Engineer: The site mixes charged side chains, aromatic rings and exposed loops, so a binder has to repay the cost of stripping water from polar groups while fitting the greasy ones. The target is a DUF4304 domain-containing protein from Bradyrhizobium.

Its sequence is: MIVVLWATMAKSELVGAMDGLQQRLTPWLRQRGFRKHGRTLNRTTSEGLTHVVGFQMGSFDPPGTTYISGLRENLYGRFTVNLGIYVPEVARHQGSGEAKKIIHDYNCCIRSRLGRGANSSERWWTISSSDALVDEIRRLLEAEAIPLFRRFERRDQILAEFGNQADNNNLIAVPRIVCALILLERGKRDAAQRLLALQARDQTRNPGHAAYVMDLARRLGIDISS

The starting minibinder, 87 residues long, is: SDKDKALEAVKKLADFMIGKFNVDEEEANKILKGMKELVEIEAKKNPDGSVNVKKAFLAVALVFQESEKPIVDKLKELFKKYGLNYQ

Structure prediction before any mutation:
Amino acid sequence: MIVVLWATMAKSELVGAMDGLQQRLTPWLRQRGFRKHGRTLNRTTSEGLTHVVGFQMGSFDPPGTTYISGLRENLYGRFTVNLGIYVPEVARHQGSGEAKKIIHDYNCCIRSRLGRGANSSERWWTISSSDALVDEIRRLLEAEAIPLFRRFERRDQILAEFGNQADNNNLIAVPRIVCALILLERGKRDAAQRLLALQARDQTRNPGHAAYVMDLARRLGIDISS
Amino acid sequence: SDKDKALEAVKKLADFMIGKFNVDEEEANKILKGMKELVEIEAKKNPDGSVNVKKAFLAVALVFQESEKPIVDKLKELFKKYGLNYQ
């Protein structure tokens, strides 16, 4: 018989361990301009973009929860680190009408997750406040998050990097839509129209996305029908 | 039926993912198949074949965890639109 160590922690112990891990990382992030609000940290750039670091605990699954192999995993007792760049005009034009005091990773039009490029498993860590884990997360924040944020501090950087791309394999973003909405806010309506039209036309294998782009343009008063 | 309405809601959720987030249609269809299976499983737990709407909603929502809040919010909107009392 293998001795099975049931490391089932009470929810309060998991919250405490997550709090401890974050408290040990927070001074490093504050030195870099981040301010903590719960499990989310925000840093506002000089152009008014927001960089987001979000710690996310895996949800508790009630007894009797139905699982389907490959679709639904139990991530209780684990955490991940979400990264985001928030561009206010992009969020506003896509339907978010209110200014938010705290920007979460899921509010961002450019998103990623810490630890991409590890082995084939998703980067979820077992919650602890051990020195080894703190050091690993800090090292990944320095190696992955800071360079990402440095690439996306100004709108011109976003426009240059995203250019005329239909999608981005390394980031959760729709580059042409992000660029179009930035350009629209600058009064570059013809440029925005061209990007939205290209995005709609290039999505022959994703007609649902094309329909979304056409509806977005219509709501913005931009004619991209062809 | 409530089962048929829930099945339509998860189909519309997949459409939303494809549309707004440009999720690859093949990937979205794999997720849709799983969401439909979750709805069917919850229906099988009742002798009359009815679906427990609250449990079906929860099973589908947990696929996306809290970090996919826009998708979960859309699921809530869709269940409400079809008159499914998920609370």
């Amino acid at each position: 018989m293998i001795v099975v160590l049931w490391a089932t922690m009470a929810k309060s112990e998991l919250v405490g361990a997550m709090d401890g891990l974050q408290q040990r990382l927070t001074p490093w992030l504050r030195q870099r301009g981040f301010r903590k609000h719960g499990r989310t940290l925000n840093r506002t750039t000089s152009e008014g973009l927001t960089h987001v670091v979000g710690f996310q605990m895996g949800s508790f699954d009630p007894p009797g929860t139905t699982y389907i192999s490959g679709l639904r995993e139990n991530l209780y007792g684990r955490f991940t680190v979400n990264l985001g760049i928030y561009v206010p005009e992009v969020a506003r034009h896509q339907g978010s009408g209110e200014a938010k005091k705290i920007i979460h990773d899921y509010n961002c039009c450019i998103r990623s997750r810490l630890g991409r490029g590890a082995n084939s498993s998703e980067r979820w860590w077992t919650i602890s406040s051990s020195d080894a884990l703190v050091d690993e997360i800090r090292r990944l924040l320095e190696a992955e998050a800071i360079p990402l944020f440095r690439r996306f501090e100004r709108r011109d950087q976003i426009l240059a990097e995203f250019g005329n791309q239909a999608d981005n394999n390394n980031l959760i973003a729709v580059p042409r839509i992000v660029c179009a909405l930035i350009l629209l806010e600058r009064g570059k309506r013809d440029a925005a129209q061209r990007l939205l039209a290209l995005q709609a036309r290039d999505q022959t294998r994703n007609p649902g996305h094309a329909a979304y782009v056409m509806d977005l343009a219509r709501r913005l008063g931009i004619d991209i029908s062809s | 039926s409530d089962k048929d309405k829930a099945l339509e809601a998860v189909k519309k959720l997949a459409d939303f993912m494809i549309g707004k987030f440009n999720v690859d249609e093949e990937e979205a269809n794999k997720i849709l198949k799983g969401m439909k299976e979750l709805v069917e499983i919850e229906a099988k737990k009742n002798p009359d074949g009815s679906v427990n709407v609250k449990k079906a909603f929860l099973a589908v929502a947990l696929v996306f965890q809290e970090s996919e809040k826009p998708i979960v919010d859309k699921l809530k909107e869709l269940f409400k639109k079809y008159g499914l009392n998920y609370q």

Analyst: Every structure and every effect on binding here comes from computation, not experiment. Each mutant is compared with the parent sequence, meaning the best design so far.

Engineer: Binder Glu25 rests against target Asn206 and Pro207, Gly34 grazes target Ile68 and Leu71, and Val63 meets that leucine. Quick check on the prediction for Glu25Leu/Gly34Ile/Val63Ile: gain, loss, or wash?

Analyst: A large loss. No reliable bound arrangement emerges, so contacts cannot tell us which substitution is responsible.

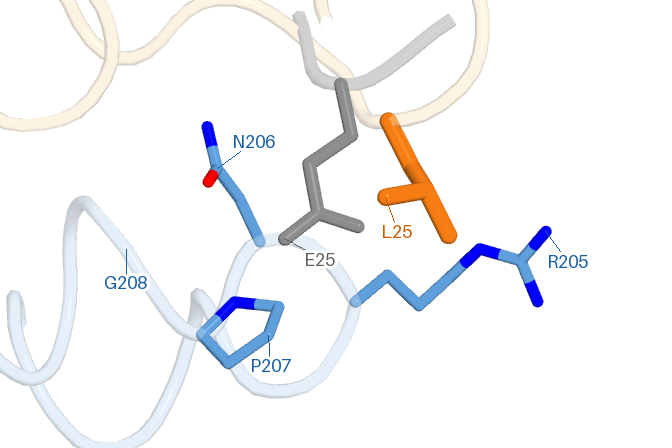
Glu25Leu is shown by target Asn206 and Pro207, with the old side chain gray, the new one orange and target residues blue. Dashes in these pictures mark polar contacts in a single prediction; the description keeps to bonds found in a majority of the models.

Engineer: In a binder loop, Gln65 hydrogen-bonds to target Ser59, and Glu68 forms a salt bridge with target Arg111. Is Gln65Arg/Glu68Trp good or bad for predicted binding?

Analyst: Bad. Arg65 lies against target Glu122, Trp68 only brushes target Ser59, and binder Ile18 and Glu25 lose their packing. Giving up the hydrogen bonds and salt bridge probably contributes.

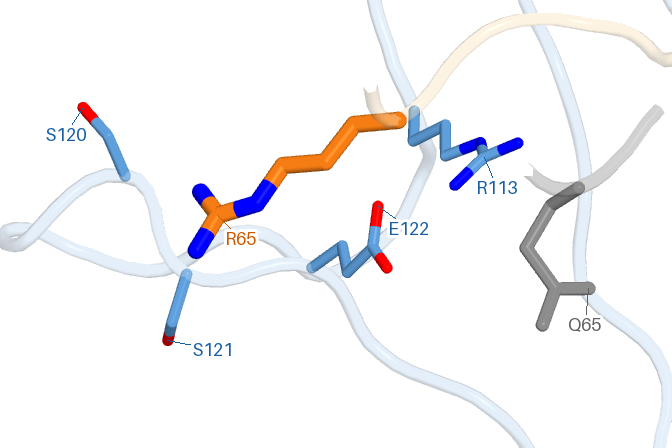
Gln65Arg is shown near target Arg113 and Glu122, with the old binder laid onto the new pose.

Engineer: On binder helix 1, the Gly19 backbone hydrogen-bonds to target His209, and Lys20 leans on target Tyr212. With Gly19Leu/Lys20Phe, would the binder be expected to hold more firmly?

Analyst: No, far less firmly, and its placement is uncertain. The added bulk may crowd that target helix.

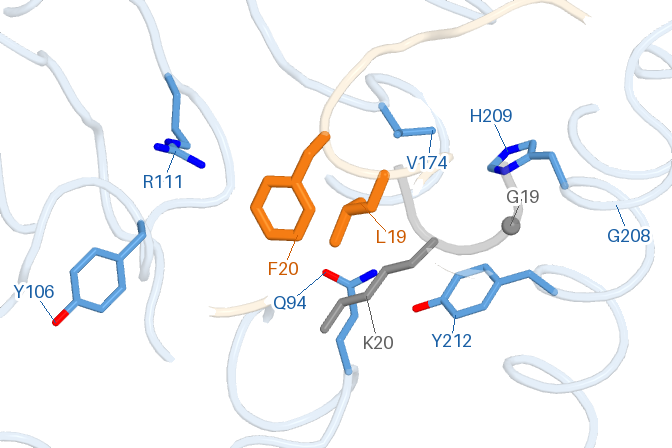
Gly19Leu/Lys20Phe is laid onto the earlier design's pose, near target Gly208, His209 and Tyr212.

Engineer: Gly19Leu/Glu66Trp changes that same glycine and binder loop residue Glu66, which skims target Gln56 and Tyr106. Is this predicted to bind worse than the parent sequence?

Analyst: Yes, far worse, again without a dependable pose. The shared Gly19Leu is a suspect, though neither mutant isolates it.

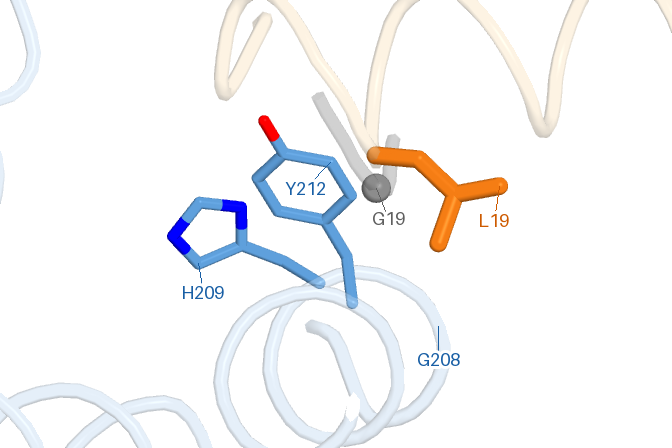
Gly19Leu is shown with target Gly208, His209 and Tyr212.

Engineer: Glu25Asp/Glu66Ala shortens the binder side chains beside target Pro207 and Gln56, respectively. Predicted gain, loss, or wash?

Analyst: A large loss. The complex is too uncertain for its contacts to explain why.

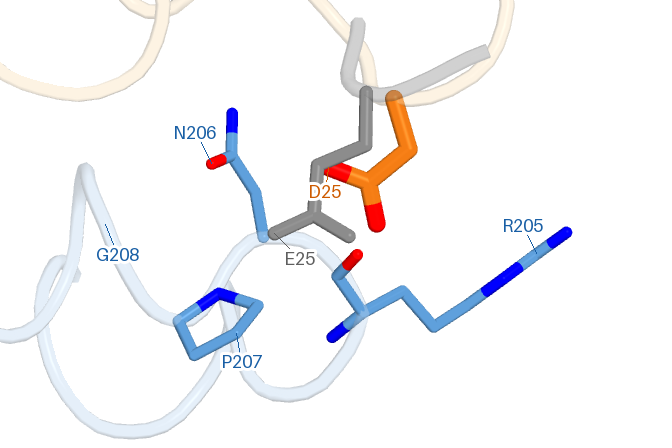
Glu25Asp is shown with target Arg205 through Gly208.

Engineer: Glu25Asp/Lys45Gln pairs that shortening near target Pro207 with a change at binder Lys45, which hydrogen-bonds to target Thr66 from helix 2. Good or bad for modelled binding?

Analyst: Bad. Asp25 hardly reaches target Arg205, and Gln45 finds no lasting partner. Both may be too short to maintain the old contacts.

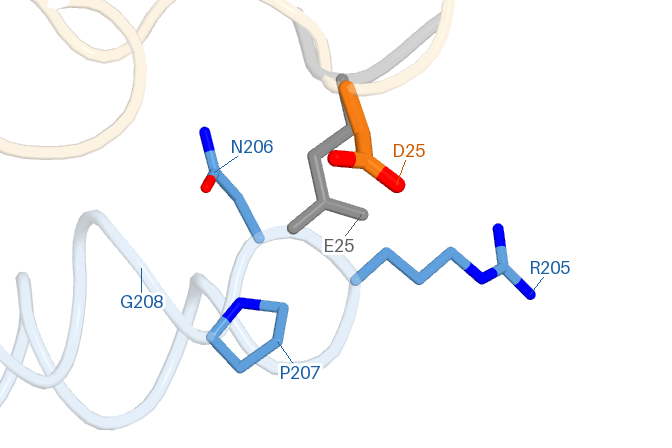
Glu25Asp appears beside target Arg205, Asn206 and Pro207.

Engineer: Binder Lys20 touches target Tyr212, Glu25 touches target Asn206 and Pro207, and Ile31 touches target Leu71. Would Lys20Glu/Glu25Leu/Ile31Met give a firmer predicted hold?

Analyst: Yes, firmer, and it becomes the parent sequence. Glu20 stays against target Tyr212, Leu25 and Met31 only graze target Arg205 and Leu71, respectively, and binder Leu38 gains packing on that leucine. This hydrophobic contact may help, but the contacts single out no substitution.

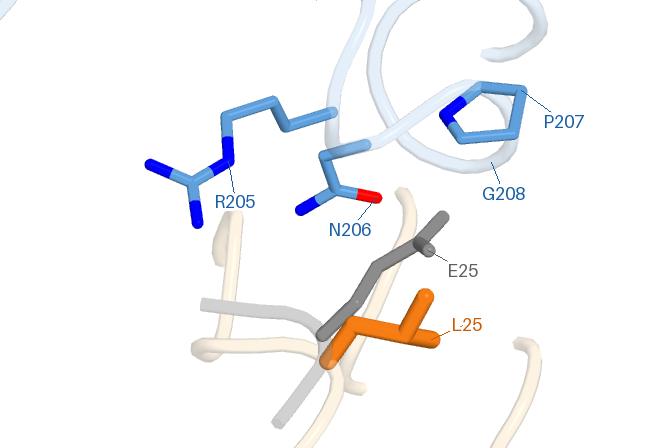
Glu25Leu is shown with target Arg205 through Gly208.

Engineer: Binder Ile18 sits against target Gly208, while Leu25 brushes target Arg205. Is Ile18Ala/Leu25Tyr expected to bind worse than the new parent sequence?

Analyst: No, about the same, and it is not kept. The Ala18 backbone hydrogen-bonds to target Asn206, and Tyr25 lies on target Pro207, perhaps offsetting the lost isoleucine packing.

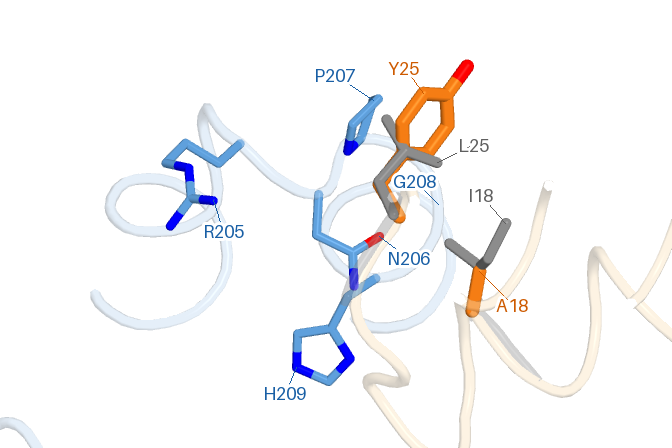
Ile18Ala/Leu25Tyr is shown with target Asn206, Pro207 and Gly208.

Engineer: Binder Lys45 hydrogen-bonds to target Thr66, and loop residue Ser67 to target Gln56, Arg111 and Arg113. Is Lys45Phe/Ser67Ala a computed gain, loss, or wash?

Analyst: A large loss. Phe45 has no stable contact, and Ala67 keeps only a backbone bond to target Arg111. Binder Leu38, Ile41 and Leu58 also lose some packing. Neither new side chain can replace the old hydrogen bonds, a likely cost.

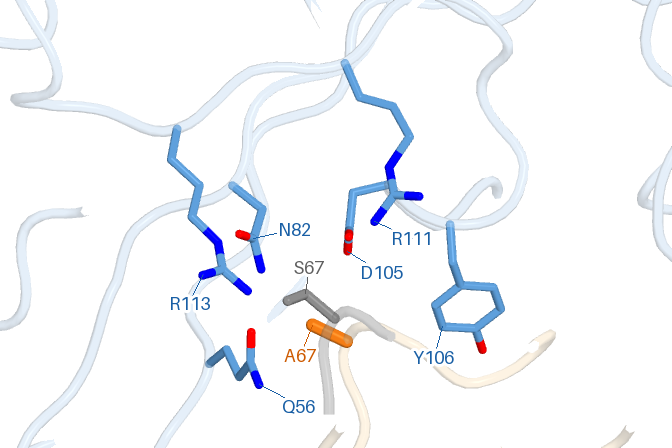
Ser67Ala is shown with target Gln56, Arg111 and Arg113.

Engineer: Binder Asn22 hydrogen-bonds to target Asn206 and touches target His209, Glu20 meets target Tyr212, and Leu25 skims target Arg205. Is Glu20Gln/Asn22Gly/Leu25Glu good or bad for predicted binding?

Analyst: Neither, so the parent sequence stays. Gln20 keeps the tyrosine contact, and Gly22 nearly leaves both partners. Glu25 rests on target Asn206 and Pro207 and bonds to the target's Gly208 backbone, which may compensate.

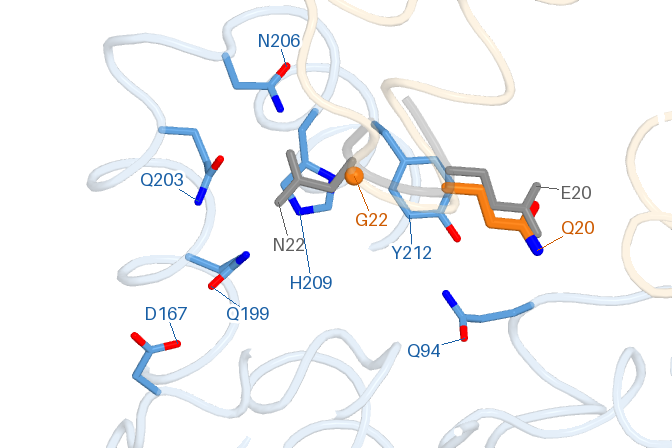
Glu20Gln/Asn22Gly is shown with target Asn206, His209 and Tyr212.

Engineer: Binder Glu42 hydrogen-bonds to target Thr66, while Val63 and Glu66 press on target Leu71 and Gln56, respectively. Would Glu42Arg/Val63Ala/Glu66His be expected to grip more firmly?

Analyst: No, far less firmly, with no trustworthy pose. Altered charge or reduced hydrophobic packing could be responsible.

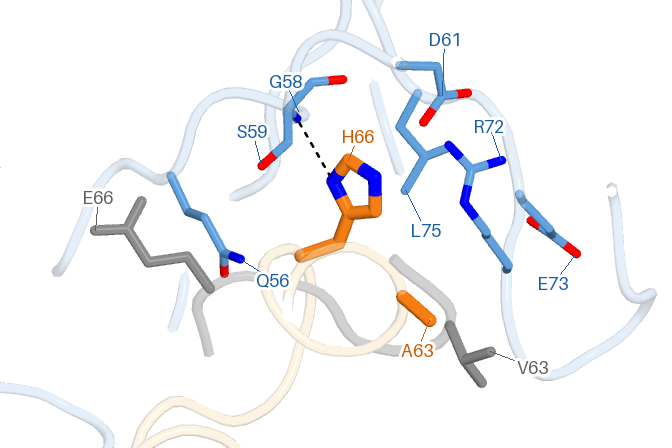
Val63Ala/Glu66His is shown with target Gln56, Ser59 and Arg72.

Engineer: Binder Ile41 touches target Thr66 and Ile68, and Lys69 touches target Tyr106. Gln65 bonds to the target's Ser59 backbone and lies against its Leu75 and Trp124. Is predicted binding worse after Ile41Leu/Gln65Met/Lys69Thr?

Analyst: Yes, much worse. Leu41 retains only target Thr66, and Thr69 scarcely reaches the tyrosine. Met65 keeps the packing and makes a backbone bond to target Gln56, but binder Ser67 loses its bonds to target Arg111 and Arg113. Disturbing that polar network may matter.

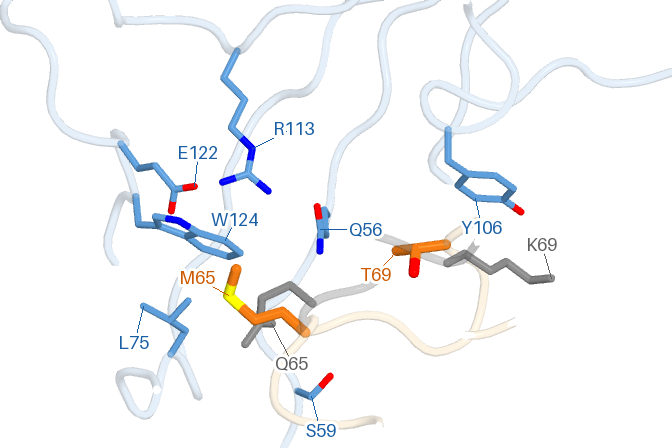
Gln65Met/Lys69Thr is shown with target Gln56, Tyr106 and Trp124.

Engineer: On binder helix 2, Leu25 grazes target Arg205, Gly34 grazes target Ile68 and Leu71, and Ile41 meets target Thr66 and Ile68. Leu25Ile/Gly34Leu/Ile41Ser: predicted gain, loss, or wash?

Analyst: A large loss. Ile25 reaches target Asn206, Leu34 reaches target Leu71, and target Arg72 gains polar partners. However, Ser41 disengages, binder Leu38 loses some packing, and binder Glu42 loses its hydrogen bond. The helix may sit less well along the target loop.

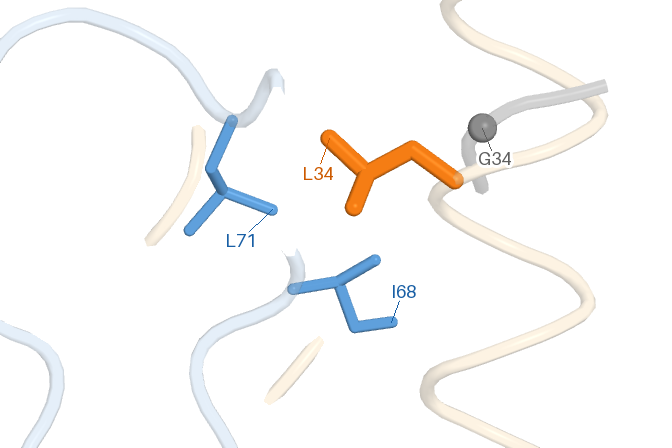
Gly34Leu is shown with target Ile68 and Leu71.

Engineer: Binder Gly19 bonds to target His209, Leu38 nestles among target Thr66, Tyr67, Ile68 and Leu71, and Leu62 meets target Asp61, Thr65 and Arg72. Is Gly19Ser/Leu38Phe/Leu62Met good or bad for computed binding?

Analyst: Very bad. Ser19 keeps the backbone bond, Phe38 loses only target Tyr67, and Met62 touches target Asp61, Pro62 and Arg72, with a backbone bond to the arginine. Binder Leu58 leaves target Pro62. These modest shifts don't explain so large a drop.

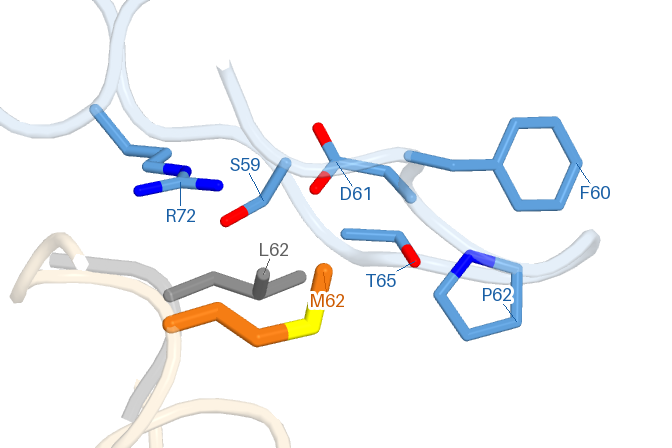
Leu62Met is shown with target Asp61, Pro62, Thr65 and Arg72.

Engineer: Ala59 on binder helix 3 skims target Thr66, and Pro70 on helix 4 rests on target Tyr106. Would Ala59Met/Pro70Met hold more firmly in the prediction?

Analyst: No, far less firmly. Met59 meets target Thr65, Met70 trades the tyrosine for target Gly95, and binder Ile41, Glu42 and Lys45 lose contacts. Proline fits well against aromatic rings, so losing that pairing may contribute.

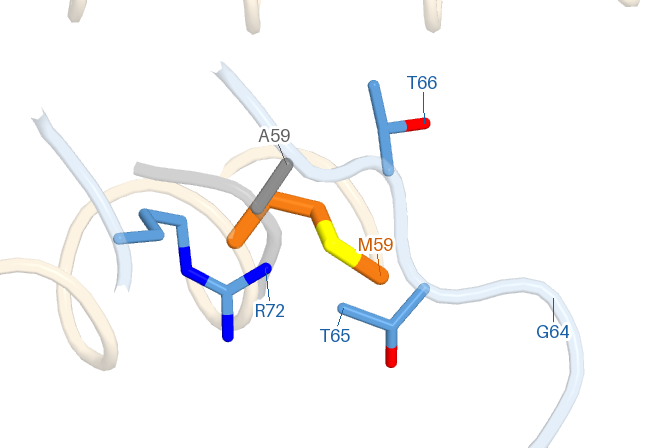
Ala59Met is shown with target Gly64, Thr65 and Thr66.

Engineer: Leu38Ile/Leu62Met/Glu66Ile changes both binder leucines lying along the target's Asp61 to Arg72 stretch, plus the glutamate against target Gln56. Is it modelled as a worse binder than the parent sequence?

Analyst: Yes, far worse. Ile38 keeps only target Ile68, Met62 touches target Ser59 and Arg72, and Ile66 hardly meets target Gln56. Leucine's shape may suit this stretch better, although the glutamate's removal could also matter.

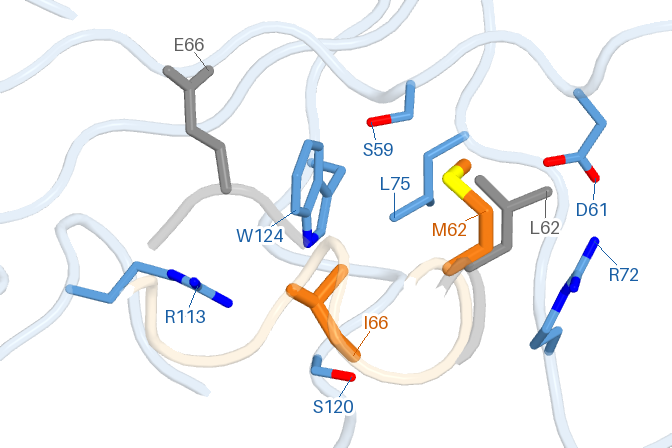
Leu62Met/Glu66Ile is shown with target Ser59, Asp61 and Arg72.

Engineer: Binder Ala59 brushes target Thr66, while Gln65 bonds to the target's Ser59 backbone and touches its Leu75 and Trp124. Ala59Glu/Gln65Glu: predicted gain, loss, or wash?

Analyst: A gain, and both are kept. Glu59 lies against target Thr65 and Thr66, bonding to the latter's backbone. Glu65 hydrogen-bonds to target Gln56 and forms a salt bridge with target Arg113. Binder Lys55 gains a bond to the target's Gly64 backbone, while binder Ile41 and Glu42 lose contacts. The new polar pairings plausibly outweigh those losses and any repulsion between Glu65 and nearby target Glu122, but neither substitution can take sole credit.

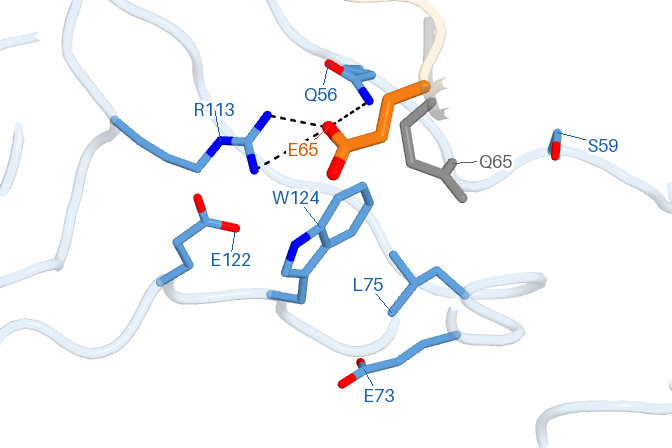
Gln65Glu is shown with target Gln56, Arg113 and Glu122.

Engineer: Which design comes out best overall?

Analyst: The one carrying Lys20Glu/Glu25Leu/Ile31Met/Ala59Glu/Gln65Glu. It is predicted to bind far better than the start, with a confidently modelled interface.

Its sequence is: SDKDKALEAVKKLADFMIGEFNVDLEEANKMLKGMKELVEIEAKKNPDGSVNVKKAFLEVALVFEESEKPIVDKLKELFKKYGLNYQ

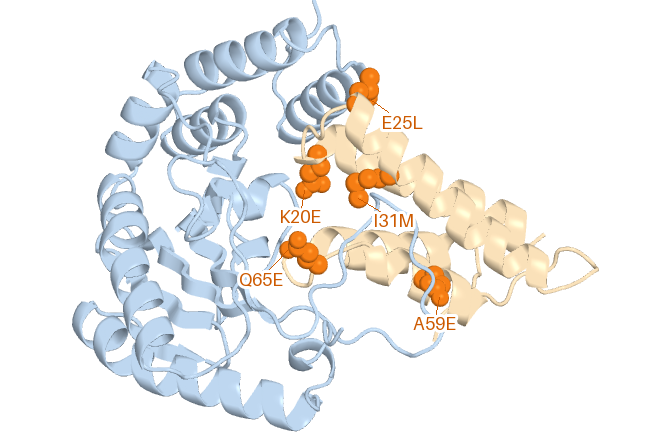
The whole final complex has the target pale blue and the binder pale orange, with side chains that differ from the start as orange spheres.

Engineer: What does this target want from a binder?

Analyst: The predictions favor a polar binder loop, with acidic Glu65 and the Ser67 hydroxyl facing target Gln56 and Arg113, and Glu66 alongside. Along the target's Asp61 to Arg72 stretch, they favor aliphatic binder Leu38, Leu62 and Val63, with Lys55 and Glu59 bonding to target backbone. Binder Gly19 and Asn22 supply hydrogen bonds to target His209 and Asn206, while binder Lys69 and Pro70 cover target Tyr106. Binder position 25 appears more forgiving, accepting leucine, tyrosine or glutamate.

Because the substitutions come in groups, each warning is an inference. On the binder, the predictions favor not enlarging Gly19 or Gly34, not reshaping Leu38, Leu62 or Val63, and not swapping the polar side chains at positions 65 to 68 for greasy or positive ones.